A nanobody against a MerR-type protein from Hahella

The target was a protein from Hahella containing a MerR-type helix-turn-helix domain, and the sequence used may be just one domain of it. The site spanned its N-terminal stretch, a neighbouring strand and several helices rich in arginine and lysine.

Target sequence: MAREIKIDVTYSFTLGELSDRAGVSPDFILELVDLGVLEPTRKDKVLIFESRSLARLQRARRLQRDLDVNLPGIAMCLDLLDEIKQLRWEIDNLRRLHKSEFEE

The binder was a nanobody of 114 residues, numbered here sequentially along the chain, without an antibody numbering scheme.

Starting design: DVQLQESGGGLVQAGGSLRLSCAASGSDLIAYDVGWWRQAPGKEREFVARITVDGRIQLADSVKGRFTISIDSAENTLALQMNRLKPEDTAVYYCFAEDDRRYWGQGTQVTVSS

The predicted pose of the binder on its target:
Amino acid sequence: MAREIKIDVTYSFTLGELSDRAGVSPDFILELVDLGVLEPTRKDKVLIFESRSLARLQRARRLQRDLDVNLPGIAMCLDLLDEIKQLRWEIDNLRRLHKSEFEE
Amino acid sequence: DVQLQESGGGLVQAGGSLRLSCAASGSDLIAYDVGWWRQAPGKEREFVARITVDGRIQLADSVKGRFTISIDSAENTLALQMNRLKPEDTAVYYCFAEDDRRYWGQGTQVTVSS
């Protein structure tokens, strides 16, 4: 029986906390929200960002810094990089199943 | 960029327990998929456990029920609690972190004697 054991290790940030944690302006974060790159929730008129947002924000800053990609380009790259990461793990899983078949 | 350093490896008798730790610097672990792989002599590196950035935990079938993975955000460390160890668990254990790149530690040796 293969089981995924879920433990909630996510963290939440306000806009200011995320800005401070990531070292970027709040305006940059809000631009990414407008483009759908970051998807905060709204609780009591406050935007709440989770660990996924910190991860995507760090990747966005790296793309901007290293490649001078504009914001719409960053949004597209992040989506493609997410898909590459997902495919990489699917390949890893297929290799484990294939290897297990031969070793049994 | 994130730098990773494992500790806590050693020699233990079968049925025993060890706790591995992975200290991270340069970036917050909570912003990465993080986990452990291991490599036994003469074998390819194999997946052990991970926590995704969304908080999902995945364990290899061979370690489910025996190993537990966790993050301490305050210390910026990743841990692997290994219980009911078997000689088959003998390997070098590598901490990893991943965003669009994969970052690896140097590895820590775990040896389980029968």
């Amino acid at each position: 029986m293969a089981r995924e054991i879920k433990i909630d290790v996510t963290y939440s940030f306000t806009l200011g906390e995320l800005s401070d944690r990531a070292g970027v302006s709040p305006d940059f974060i809000l631009e990414l929200v407008d483009l759908g790159v970051l998807e905060p929730t709204r609780k009591d008129k406050v935007l709440i960002f989770e660990s996924r947002s910190l991860a995507r924000l760090q990747r966005a800053r790296r793309l901007q810094r290293d490649l001078d990609v504009n914001l719409p380009g960053i949004a597209m790259c992040l989506d493609l990089l997410d898909e590459i990461k997902q495919l990489r793990w699917e390949i890893d899983n297929l290799r484990r199943l294939h290897k297990s078949e031969f070793e049994e | 960029d994130v730098q990773l350093q494992e500790s806590g490896g050693g020699l233990v008798q079968a049925g025993g327990s060890l706790r591995l730790s992975c200290a991270a610097s340069g970036s917050d672990l909570i912003a990465y998929d993080v986990g452990w792989w291991r490599q036994a002599p003469g074998k390819e590196r194999e997946f052990v456990a991970r926590i995704t950035v969304d908080g999902r935990i995945q364990l290899a079938d061979s370690v489910k029920g025996r190993f537990t993975i966790s993050i301490d955000s305050a210390e910026n460390t990743l841990a692997l609690q290994m219980n009911r160890l078997k000689p088959e668990d003998t390997a070098v254990y590598y901490c990893f972190a991943e965003d669009d790149r994969r970052y690896w530690g140097q590895g820590t040796q775990v040896t389980v004697s029968s």

Nothing was measured in the laboratory: every structure and every effect on binding was a model's prediction. Each round changed the working design, the best so far, and only swaps that improved it were kept.

Round 1. We begin with Arg56Thr/Ile57Ala, in CDR2. The binder's Arg56 had formed a salt bridge with the target's Glu4, and Ile57 had rested against the target's Ile7. With these swaps, the predicted hold on the target was about the same, so the starting design stayed. Thr56 still touched Glu4, while Ala57 kept the Ile7 contact and made a backbone hydrogen bond with the target's Ile5. The new bond may have offset the lost charge pair.

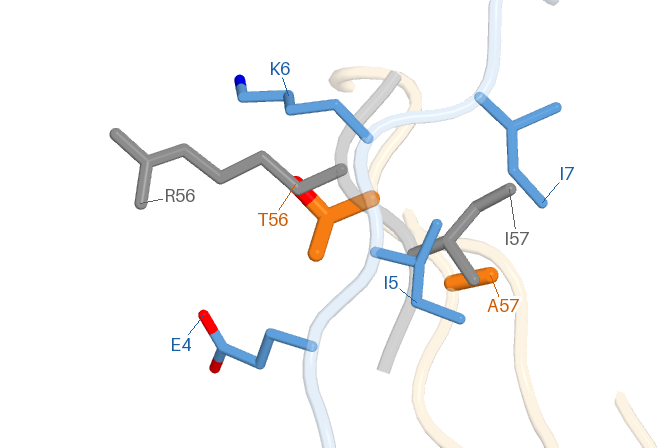
Arg56Thr/Ile57Ala beside target Glu4, Ile5, Lys6 and Ile7, with old side chains gray, new ones orange and target residues blue, as in all close-ups. Here and below, any dashes link polar atoms that lie close in one sampled model; the text follows the consensus of the predictions, so the two can differ.

Round 2. Arg56Phe/Asp100Gly replaced the same arginine and a CDR3 aspartate that had paired with the target's Arg62 and touched its Leu81. Carrying both, the binder formed a weaker predicted interaction than the working design. Phe56 only grazed target residues 5 to 7, and Gly100 made a backbone hydrogen bond to the target's Arg88. Two salt bridges had gone with little in return, a likely cause.

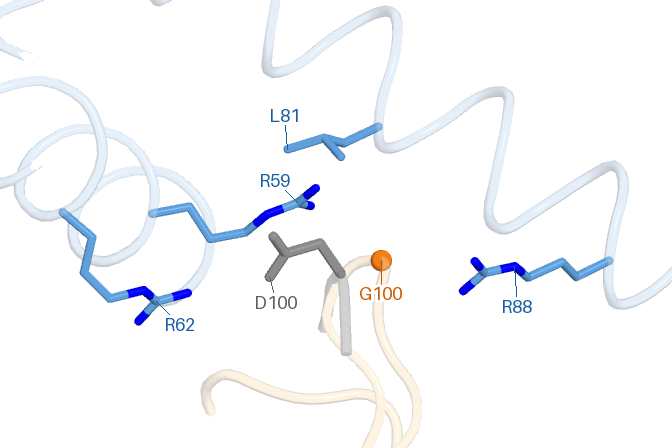
Asp100Gly with target Arg59, Arg62, Leu81 and Arg88.

Round 3. In Asp28Leu/Val53His, the CDR1 aspartate had formed a salt bridge with the target's Arg21, and the CDR2 valine had lain lightly against its Ser51, Arg52 and Ala55. The prediction placed the pair far below the working design. The binder could not be positioned reliably, so no new contacts could be read. Losing the charge or crowding the helix with histidine could each have contributed.

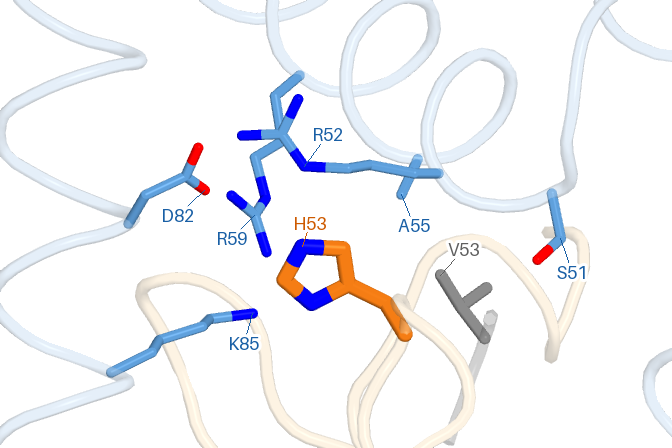
Val53His with target Ser51, Arg52, Ala55, Arg59, Asp82 and Lys85.

Round 4. Arg101Asn removed a positive charge in CDR3 that had sat close to the target's equally positive Arg62. The computed call was no real difference, and the arginine stayed. Asn101 just brushed the target's Arg88, and the binder's Asp99 stopped leaning on the target's Arg59. Apparently the repulsion had cost little, or small rearrangements cancelled the relief.

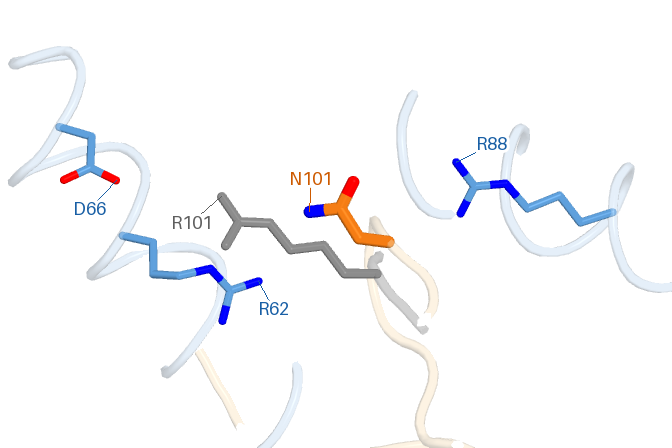
Arg101Asn with target Arg62, Asp66 and Arg88.

Round 5. Gly55Met/Arg56Thr changed a CDR2 glycine that had only skimmed the target's Lys6, Ile7 and Val9, along with the arginine paired with Glu4. Owing to these swaps, the modelled complex strengthened, and this became the working design. Met55 lay against the target's Ile7 and Tyr11, while Thr56 hardly reached its Ile5. A flexible, nonpolar side chain covering that hydrophobic surface was the plausible gain, although methionine was not tested alone.

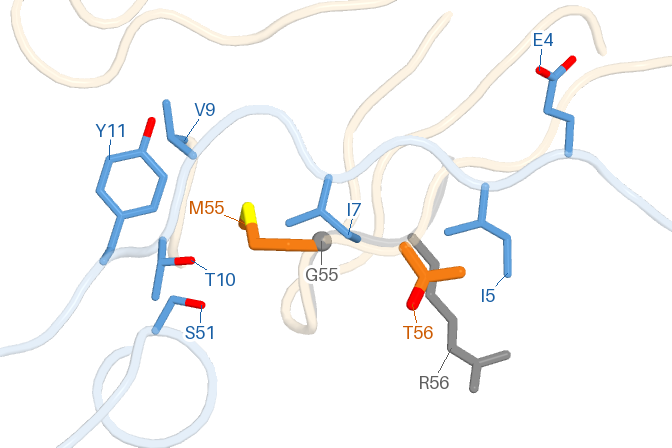
Gly55Met/Arg56Thr with target Glu4, Ile5, Ile7, Val9, Thr10, Tyr11 and Ser51.

Round 6. Next came Ile30Phe/Glu98Asp. In CDR1, Ile30 had nestled against the target's Tyr11 and Leu54; in CDR3, Glu98 had lain along its Lys85 and formed a salt bridge with its Arg88. With this pair, the predicted hold loosened greatly. Phe30 touched Val9 and Tyr11 but no longer Leu54, and Asp98 lost the salt bridge. The ring may have fitted poorly, and aspartate, though still negative, was probably too short.

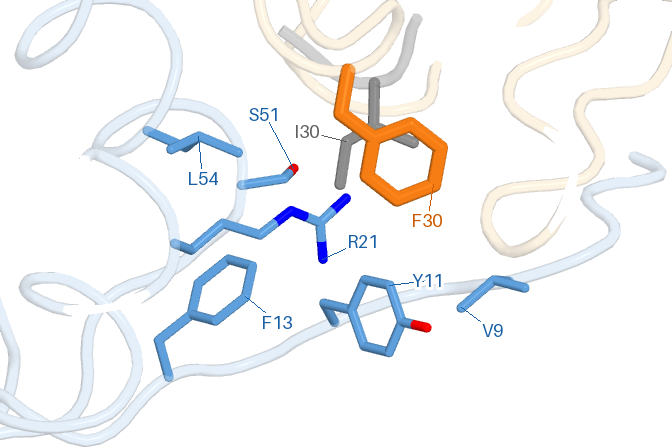
Ile30Phe with target Val9, Tyr11, Phe13, Arg21, Ser51 and Leu54.

Round 7. Asp54Leu/Asp100Ala replaced two binder aspartates, which had paired with the target's Arg52 and Arg62 respectively. Carrying these swaps, the binder formed a far weaker predicted interaction. No dependable arrangement of the complex emerged. Nonpolar side chains cannot balance an arginine's charge, which probably mattered, but the blame could not be divided between the two.

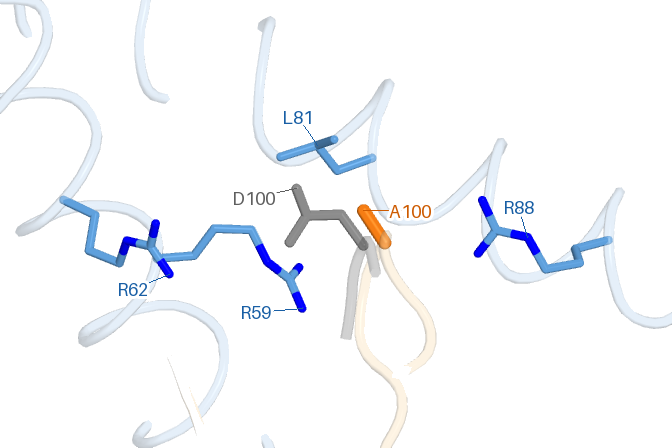
Asp100Ala with target Arg59, Arg62, Leu81 and Arg88.

Round 8. In Asp33Gln/Ile57Val, the CDR1 aspartate had formed a salt bridge with the target's Lys85, and Ile57 had by now only grazed its Glu4 and Ile5. The model placed this variant far below the working design. Neither new residue kept a stable contact, and the binder's Glu98 also came away from Lys85. Losing the lysine's charge partner seemed a likelier cause than trimming a marginal isoleucine.

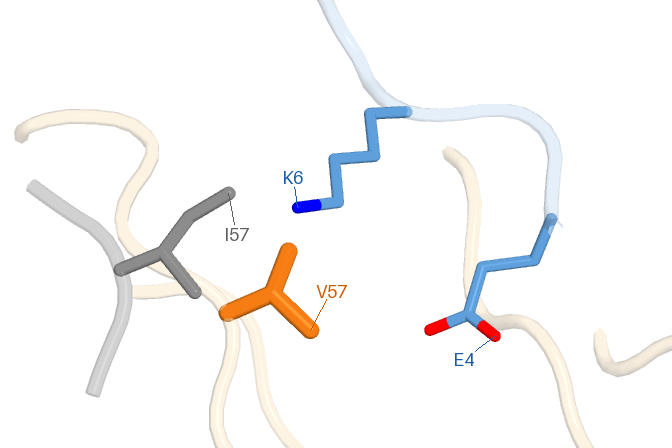
Ile57Val with target Glu4 and Lys6.

Round 9. Asp54Asn/Glu98Ser put neutral polar residues in place of the acids paired with the target's Arg52 and Arg88. The predicted call was worse. Asn54 scarcely met Arg52, Ser98 scarcely met the target's Lys85, and both salt bridges vanished. Asparagine is nearly the shape of aspartate, so the result suggested that polarity could not stand in for charge at one or both positions.

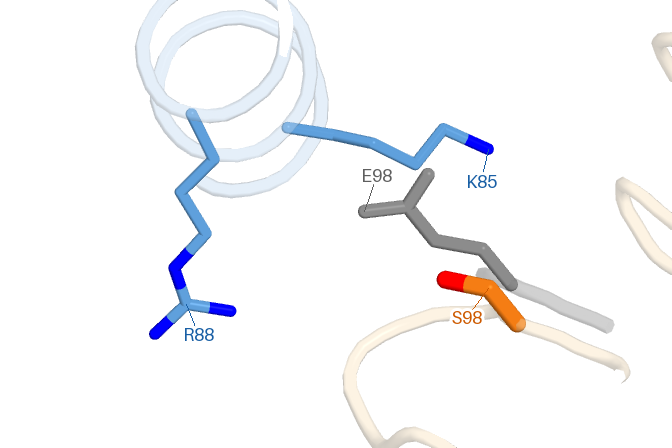
Glu98Ser with target Lys85 and Arg88.

Round 10. Tyr32Gln/Met55Leu changed a CDR1 tyrosine that had brushed the target's Gln58, and the methionine lying on its Ile7 and Tyr11. Owing to the pair, the modelled complex weakened. Gln32 found no lasting partner, while Leu55 touched the target's Thr10 and Tyr11 but left Ile7. Branched leucine perhaps could not span the patch as methionine had, though the swap at 32 may also have counted.

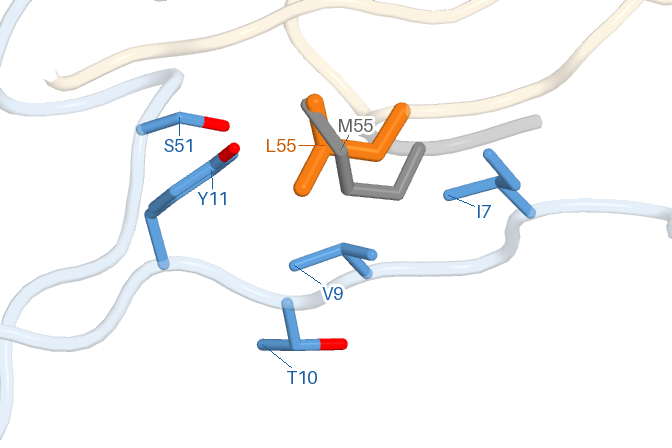
Met55Leu with target Ile7, Val9, Thr10, Tyr11 and Ser51.

Round 11. Glu98Gln, on its own, kept the length of the side chain that had met the target's Lys85 and Arg88 but removed its charge. With it, the predicted hold loosened. Gln98 made only glancing contact with Lys85 and no salt bridge to Arg88. Taken with the aspartate and serine variants, this suggested that the position needed both negative charge and reach.

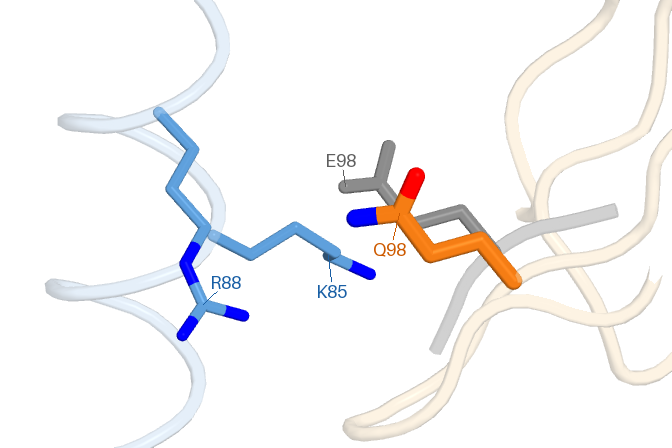
Glu98Gln with target Lys85 and Arg88.

Round 12. Ile57Ala returned, now alone and alongside Met55, replacing an isoleucine that had hardly touched the target's Glu4 and Ile5. Carrying it, the binder formed a stronger predicted interaction, and this became the working design. Ala57 made a backbone hydrogen bond with Ile5, and the binder's Thr56 settled against the target's Lys6. A small side chain probably let the backbones approach, as valine, still branched, had not. The same swap had been part of a tie in round 1, so its value may have depended on its neighbours.

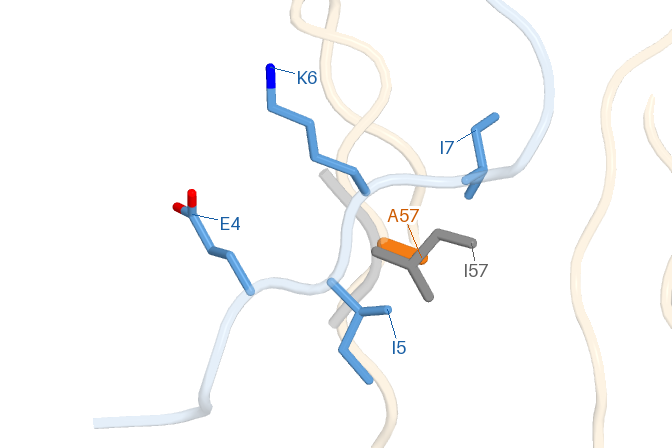
Ile57Ala with target Glu4, Ile5, Lys6 and Ile7.

Round 13. In Tyr32Ile/Leu59Met, the tyrosine had brushed the target's Gln58, and the CDR2 leucine had made no consistent contact. The prediction placed the pair above the working design, and both were kept. Ile32 had no stable partner, and Met59 only skimmed the target's Ala2 and Arg3. Elsewhere, the binder's Asp100 gained a salt bridge with the target's Arg59, while a few other contacts were lost. The swapped residues' own contacts did not explain the gain.

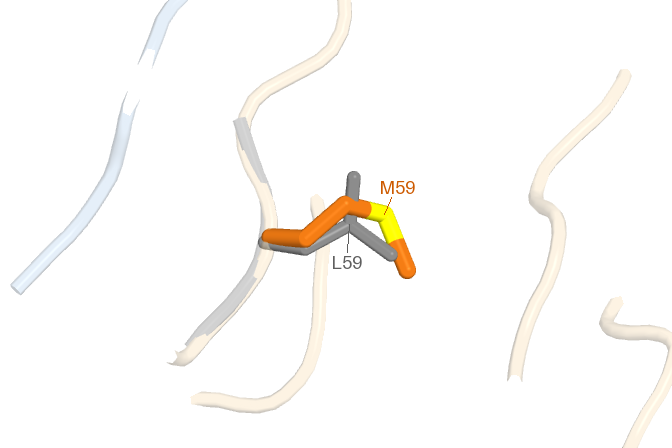
Leu59Met, with no target residue close enough to be drawn.

Round 14. Ile30Asp/Asp54Glu put a charge where isoleucine had rested on the target's Tyr11 and Leu54, and lengthened the acid paired with its Arg52. The computed call was far worse. Asp30 formed a salt bridge with the target's Arg21, and Glu54 kept the one with Arg52. However, the hydrophobic contacts at position 30 disappeared, as did the backbone hydrogen bonds from the binder's Met55 and Ala57 to the target's Ile7 and Ile5. An extra salt bridge was apparently poor compensation.

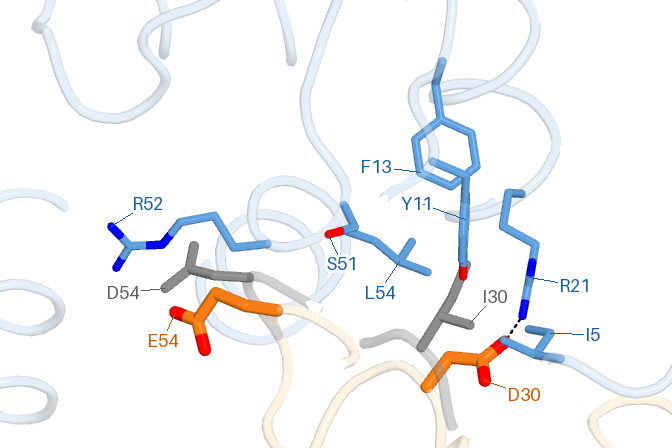
Ile30Asp/Asp54Glu with target Ile5, Tyr11, Phe13, Arg21, Ser51, Arg52 and Leu54.

Round 15. Ala31Ile enlarged a CDR1 residue that had sat against the target's Leu54 and Ala55. Owing to this one swap, the modelled complex weakened sharply. Ile31 held no steady contact, and the binder's Ser73 lost a hydrogen bond to the target's Arg21. The space against the helix probably had room for a methyl group and little more.

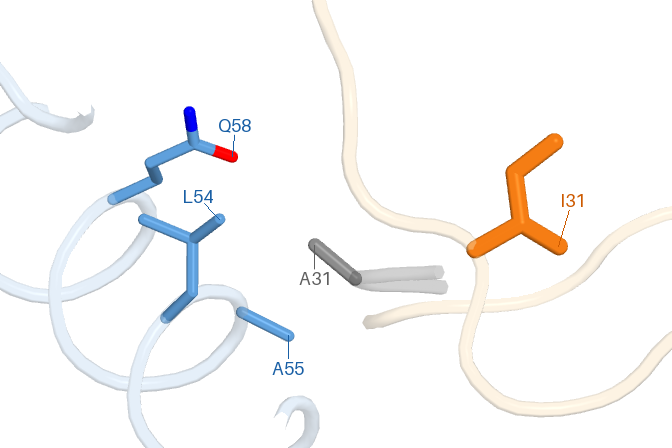
Ala31Ile with target Leu54, Ala55 and Gln58.

Round 16. Asp28Trp replaced the aspartate paired with the target's Arg21. With it, the predicted hold loosened greatly. Trp28 lay against Arg21 and hydrogen-bonded to its backbone, but that salt bridge was gone, as was the one between the binder's Asp100 and the target's Arg59. Together with the leucine variant in round 3, this suggested that nonpolar bulk could not replace the charge.

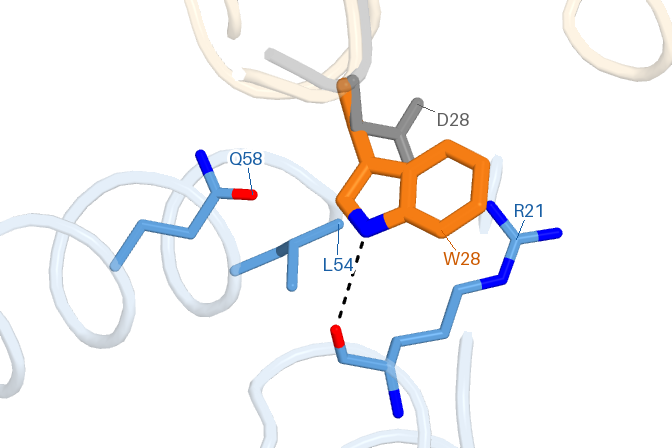
Asp28Trp with target Arg21, Leu54 and Gln58.

The best design overall came from round 13 and carried Tyr32Ile/Gly55Met/Arg56Thr/Ile57Ala/Leu59Met. It was predicted to bind far better than the start, with a confidently modelled interface.

Final design: DVQLQESGGGLVQAGGSLRLSCAASGSDLIAIDVGWWRQAPGKEREFVARITVDMTAQMADSVKGRFTISIDSAENTLALQMNRLKPEDTAVYYCFAEDDRRYWGQGTQVTVSS

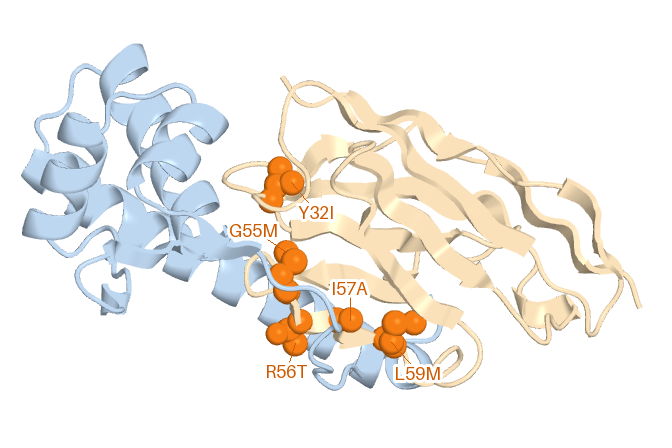
The whole final complex, with the target pale blue, the binder pale orange and the side chains that differ from the start as orange spheres.

So what did this target want? The predictions favored acidic side chains facing its positive residues: the binder's Asp28 at Arg21, Asp33 at Lys85, Asp54 at Arg52, Glu98 at Arg88, and Asp100 at Arg59 and Arg62. The evidence was clearest at 28 and 98, which were changed alone. The binder's Asp99 also paired with Arg62, and its Phe47 and Arg50 covered the target's Trp89, but these were never varied.

The predictions also favored closely fitted nonpolar residues: the binder's Ile30 on the target's Tyr11 and Leu54, a small Ala31 against its helix, and a flexible Met55 across its Ile7 and Tyr11. Alanine at 57 appeared to help CDR2 pair backbone to backbone with the target's N-terminal stretch, and the salt bridge from 56 was dispensable. They argued against neutralizing the paired acids, shortening Glu98 or adding bulk at 31 and, less certainly, against a ring or a charge at 30.